# Fitting a helical minibinder to a Streptomyces anti-sigma factor antagonist

The binding site on this Streptomyces anti-sigma factor antagonist poses a problem of mixed chemistry. Acidic loops lie beside helices bearing leucines, serines and asparagines, so a binder must cover nonpolar surface while accommodating groups that would otherwise be in water.

Target sequence: MHSRSGKASPGIEVDTRGDRAVVRPYGEMDVARAEAFRQAVFEALAGEPRVTDVVVDLQHLAFCDSSGLNVLLNARTAVAATGQNLYLAAPREQFLRLLELTGSQDLFTIEPAPPF

Starting binder, 79 residues: MSEEIKEKLKKRLKRFKKLFKKVFDKGDKKYEAFIEEADEIVKYYAKKSNEDAEERLEKDFQNLFEVLIQVKKLKKKLK

Modelled complex:
């Protein structure tokens, strides 16, 4: 049984409890941080034992550009292939505008409150 | 120290806005939303005021086009 809490990289926390992993970025997600974000999300998806749900907790993310959104769209494609679930939790207004700009708001399951 | 960087980013934004207009119909709400968000992204990279800001903005705009294509494909599957 793997239950862990910690940092995947500076400003990104990962907290795995049971069948659910929470990836929690802080601050600003930009081109310079996108690869670290991708690794955190995809390592959560690929973990052993395999989780059912990955939740990306956006409550602390003050800014996100298209590179961060691209990570999440690729993660959505990945969970469709594996049967896992991807949730976005507590997105802030700037992120919601990015979803509207790209027409991607309907592609994600969005929860208004953070998972824990 | 960031005034030269801001001007370079503003020129990049102008070029990108022209390309984006070719994708959307006149008066499209998505174009207006893009303009508002693109300005915010430019402001973000202008605040960073580093040598890589122009290159990173250009990469982010390239990612934006990839995102738009990906979203079109995904929405086709949902219909």

Every structure and binding outcome described here comes from computation, not experiment.

The binder meets the target through its second and third helices. Each trial makes one edit to the working design, the best design up to that point.

## The rim of the site

The first trial, Glu36→Leu in binder helix 2, leaves predicted affinity about the same. The glutamate only grazes target Arg97, and leucine finds no lasting partner. A nonpolar side chain presumably earns little without a surface to cover. Glu36 stays.

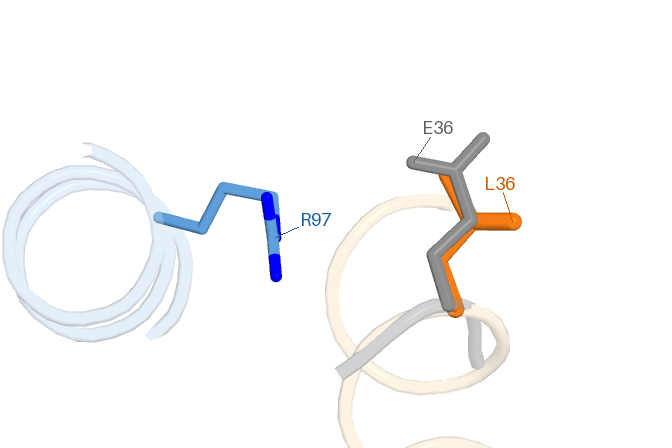
Binder Glu36→Leu is shown near target Arg97, with the old side chain gray, the new one orange and the target blue. Throughout, dashed lines are the polar contacts of just the one model drawn; the discussion ignores those that don't recur across predictions.

With Leu74→Phe, near the end of helix 3, predicted affinity holds steady. Leucine and phenylalanine both rest against target Leu107, so the ring adds bulk without adding a partner. The edit is dropped.

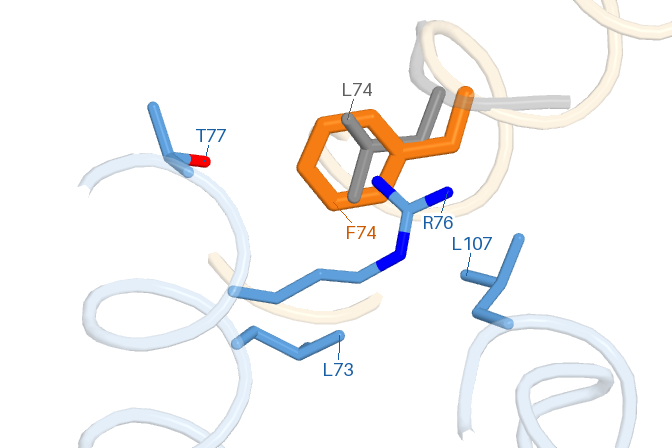
Binder Leu74→Phe is shown with target Leu73, Arg76, Thr77 and Leu107.

Ala33→Ser, in helix 2, makes no appreciable difference to predicted affinity. Alanine brushes target Leu101, whereas serine settles against it. A hydroxyl has little to offer a leucine side chain, which may be why the closer contact goes unrewarded. The working design keeps alanine.

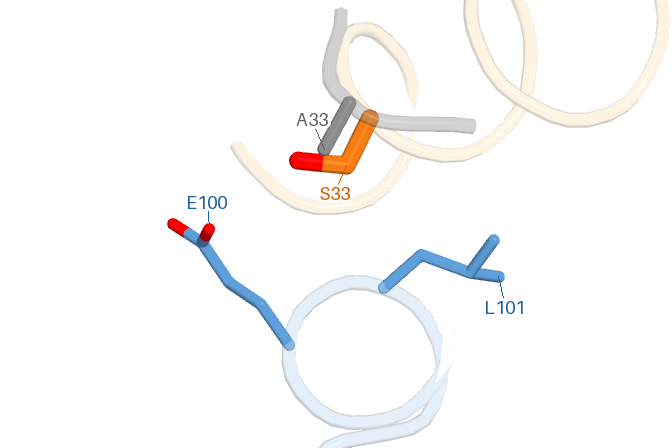
Binder Ala33→Ser is shown beside target Glu100 and Leu101.

After Leu74→Tyr, predicted affinity is essentially unchanged. Tyrosine retains the contact with target Leu107 and adds a hydrogen bond to target Thr77. Elsewhere, binder Glu66 gains a hydrogen bond to target Asn70, while binder Ile41 leaves target Phe63. The new bonds may merely replace bonds to water, and the edit is not kept.

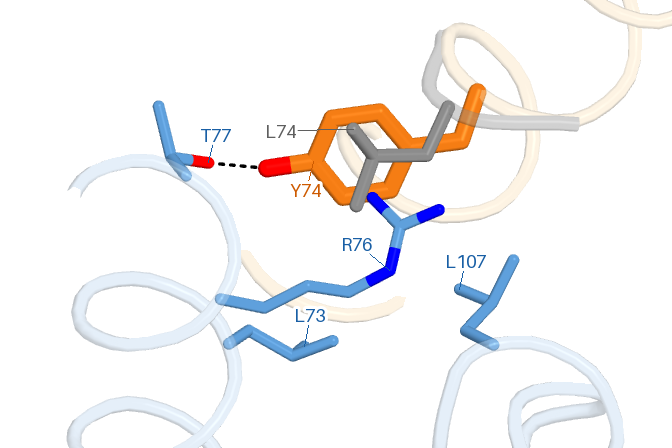
Binder Leu74→Tyr is shown among target Leu73, Arg76, Thr77 and Leu107.

Leu74→Met also leaves predicted affinity level. The flexible methionine reaches target Leu73 as well as Leu107, without evident benefit. Position 74 seems indifferent among the large side chains tried, and the starting sequence remains the working design.

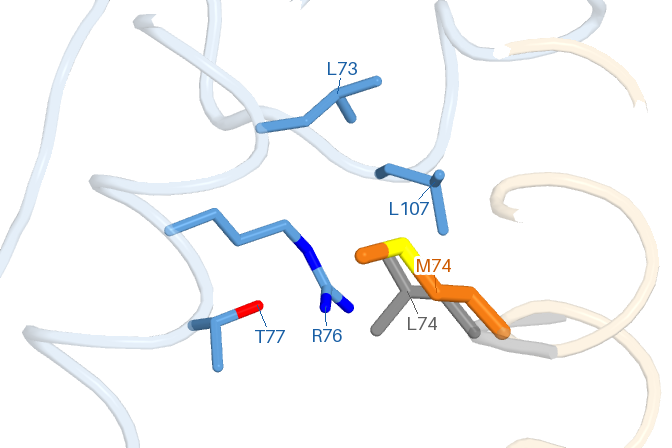
Binder Leu74→Met is shown with target Leu73, Arg76, Thr77 and Leu107.

## The turn from loop to helix at target Asp65

Asp60→Ala, in helix 3, greatly increases predicted affinity. The aspartate hydrogen-bonds to the side chain of target Ser66 and the backbone of Ser66 and Ser67, but it also presses against target Asp65, another negative charge. Alanine keeps only the hydrogen bond from its own backbone to Ser66. The likely lesson is that crowding two carboxylates costs more than the side-chain bonds repay.

Helix 2 adjusts as well. Binder Glu36 now lies against target Arg97, binder Glu37 meets target Leu98, and binder Lys48 forms a salt bridge with target Glu28. In exchange, Glu37 loses its hydrogen bond to target Gln94, and binder Phe34 and Ile41 leave target Leu101 and Phe63, respectively. Ala60 enters the working design.

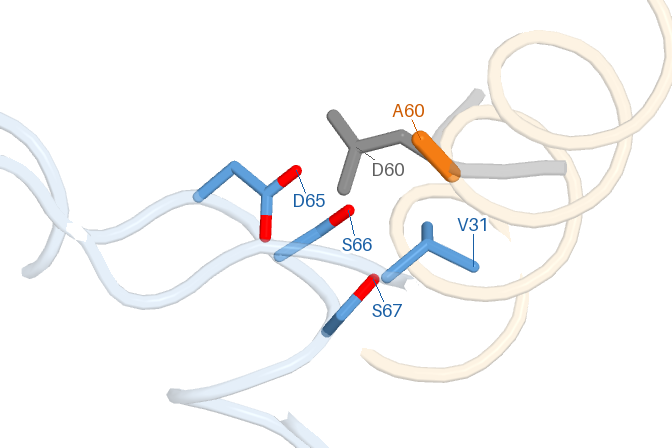
Binder Asp60→Ala is shown with target Val31, Asp65, Ser66 and Ser67.

## The leucine-rich face and the flank at target Arg97

Val71→Ile, in helix 3, decreases predicted affinity. Valine sits against target Gly103, Ser104 and Leu107, and isoleucine trades Gly103 for target Leu73 and Thr102. On the other helix, binder Glu36 loses both its packing and its salt bridge with target Arg97. The extra carbon may shift how the whole binder sits, and Val71 is retained.

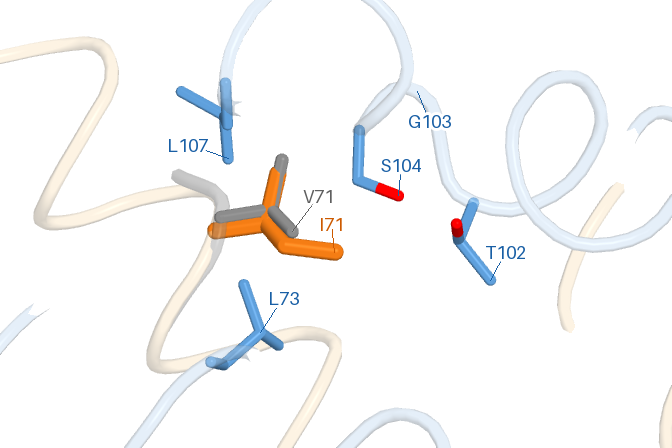
Binder Val71→Ile is shown among target Leu73, Thr102, Gly103, Ser104 and Leu107.

With Glu40→Tyr in helix 2, predicted affinity decreases. Glutamate scarcely reaches target Arg97, while tyrosine lies against target Phe63 and Gln94. Those added contacts do not explain the decline, though the loss of packing between binder Glu36 and target Arg97 may contribute. The edit is discarded.

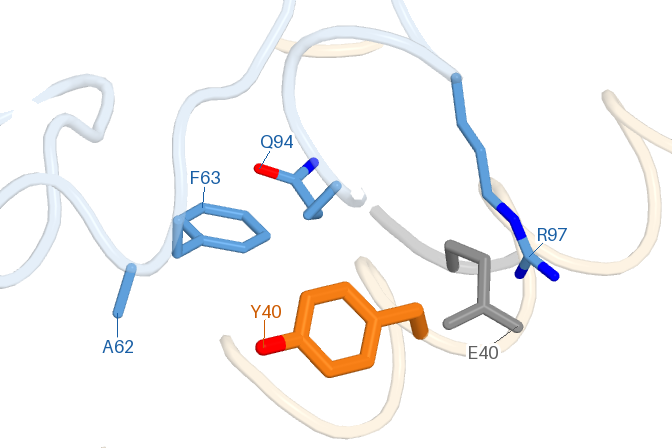
Binder Glu40→Tyr is shown with target Ala62, Phe63, Gln94 and Arg97.

Val67→Ser, in helix 3, brings a decrease in predicted affinity. Valine nestles among target Leu69, Asn70, Leu73 and Thr102, all of which serine only skims. Binder Val71 and Leu74 gain contacts, while binder Glu36, Glu37 and Arg56 each give up some packing. A small polar group probably leaves this largely nonpolar patch underfilled, so valine stays.

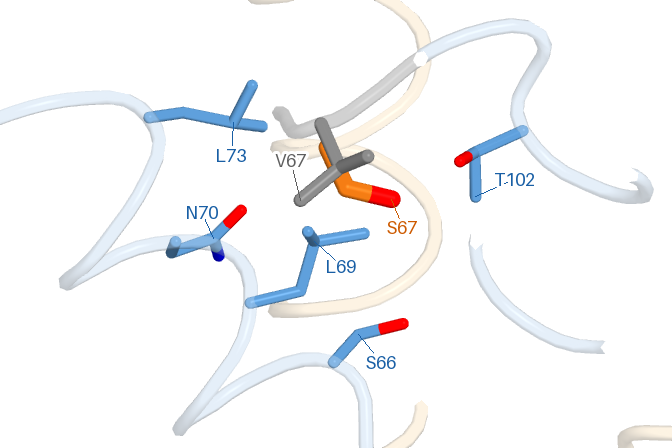
Binder Val67→Ser is shown among target Ser66, Leu69, Asn70, Leu73 and Thr102.

Glu36→Asn decreases predicted affinity too. In the working design, glutamate lies along target Arg97 and forms a salt bridge with it, whereas the shorter, neutral asparagine holds no stable contact. Leucine was tolerated here earlier, plausibly because Glu36 then had hardly any interaction to lose. Glutamate is kept.

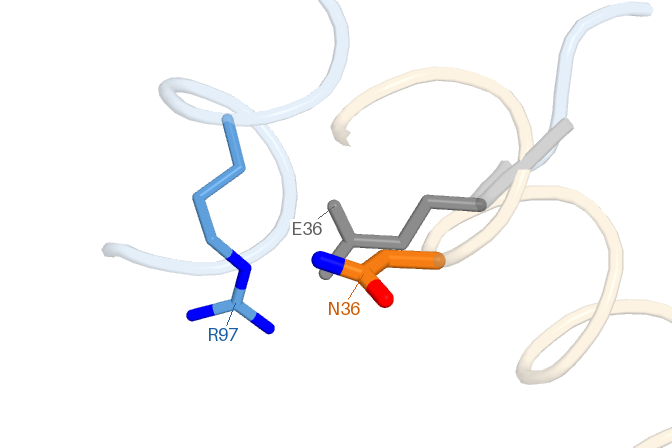
Binder Glu36→Asn is shown beside target Arg97.

## The helix end around target Leu101 and Thr102

Following Lys75→Pro, predicted affinity stays about where it was. Lysine's hydrogen bond to the backbone of target Gly103 gives way to one from the binder backbone to target Arg76, amid gains and losses elsewhere. Proline usually disrupts helices but may be tolerated this close to the chain's end. It is not carried forward.

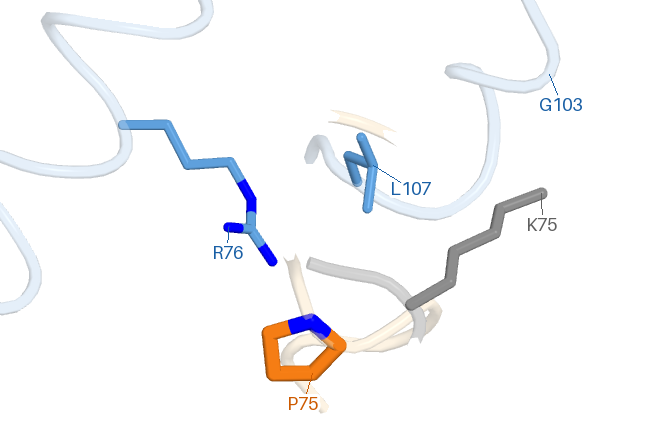
Binder Lys75→Pro is shown with target Arg76, Gly103 and Leu107.

Leu68→Gln, in helix 3, increases predicted affinity. Leucine touches target Thr102, but glutamine has no persistent target partner, so the local contacts do not explain the gain. A small resettling might: binder Phe34 takes over Thr102, binder Glu36 shifts its packing from target Arg97 to Leu101, and binder Leu74 reaches target Arg76. Binder Leu64 meanwhile loses its backbone hydrogen bond to target Ser66. Gln68 joins the working design.

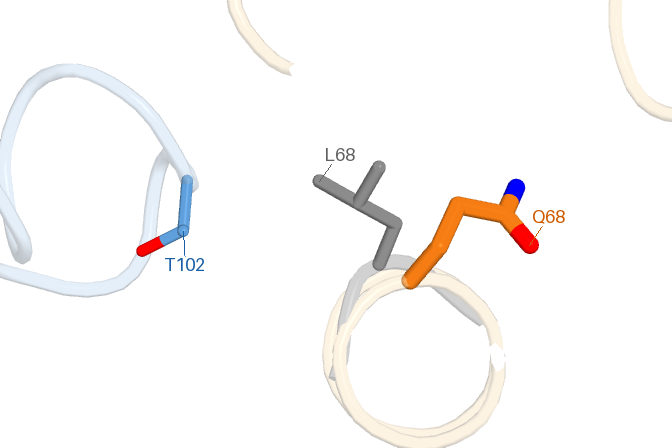
Binder Leu68→Gln is shown beside target Thr102.

With Ala33→Lys, predicted affinity increases. By now alanine rests on target Leu101; lysine does likewise, and binder Glu37 gains contact with the same leucine. Unlike the serine tried earlier, lysine offers a long hydrocarbon stem and a positive charge. The charge might suit nearby target Glu100, although no salt bridge appears. Lys33 is adopted.

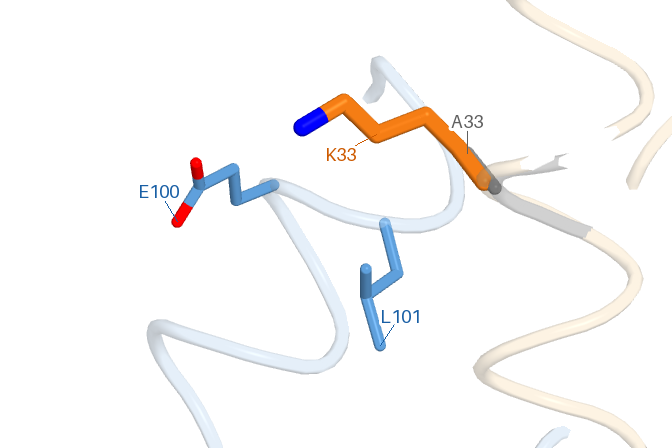
Binder Ala33→Lys is shown with target Glu100 and Leu101.

## The acidic loops and target Val31

Tyr44→Arg, in helix 2, sharply decreases predicted affinity. Tyrosine lies against target Glu28, Asp30 and Phe63 and hydrogen-bonds to both acidic residues. Arginine keeps Phe63 and forms a salt bridge with Glu28, but lets go of Asp30. Even a new salt bridge from binder Lys48 to target Asp30 fails to compensate. The ring's shape and hydroxyl appear to matter more than opposite charge, and Tyr44 stays.

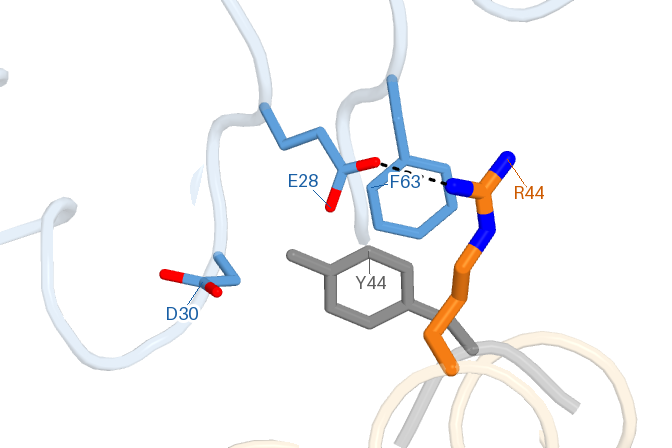
Binder Tyr44→Arg is shown with target Glu28, Asp30 and Phe63.

Arg56→Tyr, in helix 3, has little effect on predicted affinity. Both side chains cover target Val31, and tyrosine extends to target Ala32. Target Glu28, however, loses its hydrogen bond with binder Tyr44 and its salt bridge with binder Lys48, which may cancel any benefit. Arginine remains.

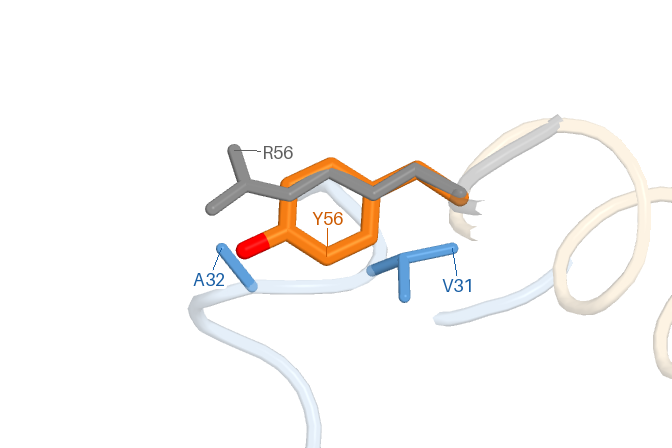
Binder Arg56→Tyr is shown beside target Val31 and Ala32.

Ala60→Gly produces a large decrease in predicted affinity. The backbone hydrogen bond to target Ser66 survives, but binder Asn63 loses its hydrogen bond to target Ser67. Binder Phe34 and Glu36 also leave target Thr102 and Leu101, although the end of helix 3 gains contacts. Glycine avoids the charge conflict just as alanine does, so alanine's methyl probably matters in itself, perhaps by steadying the helix. Ala60 is retained.

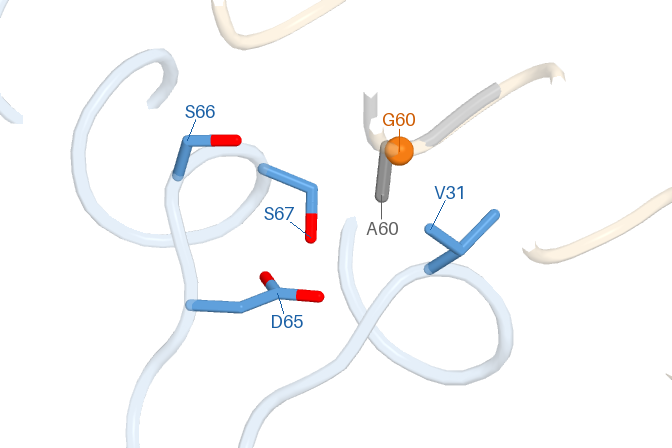
Binder Ala60→Gly is shown with target Val31, Asp65, Ser66 and Ser67.

## The whole interface

The best design overall combines Asp60→Ala, Leu68→Gln and Ala33→Lys. Its predicted affinity is far above that of the start, and its interface is modelled with confidence.

Final binder sequence: MSEEIKEKLKKRLKRFKKLFKKVFDKGDKKYEKFIEEADEIVKYYAKKSNEDAEERLEKAFQNLFEVQIQVKKLKKKLK

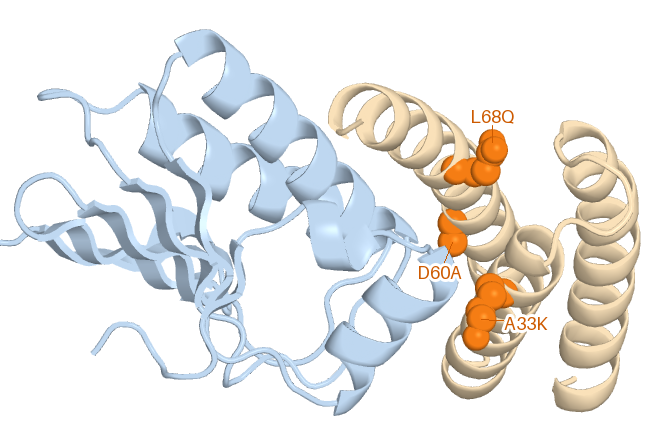
The final complex is shown with the target pale blue, the binder pale orange and the changed binder side chains Lys33, Ala60 and Gln68 as orange spheres.

At the target's acidic loops, the predictions favor a tyrosine at binder position 44 that both packs and hydrogen-bonds. Binder Tyr45 and Lys48 add polar contacts there, though neither was varied. Position 60 is best served by a small, neutral, helix-forming alanine. On the leucine-rich face, valine is preferred to serine at binder position 67 and to isoleucine at 71. Near target Leu101 and Thr102, binder Lys33 and Gln68 are favored for less certain reasons, while position 74 accepts several large side chains.

The predictions argue against a carboxylate beside target Asp65, glycine in that same place, arginine at binder position 44, tyrosine at 40, and removing binder Glu36 while it pairs with target Arg97. On this surface, they reward a compatible fit more than added bulk or additional hydrogen bonds.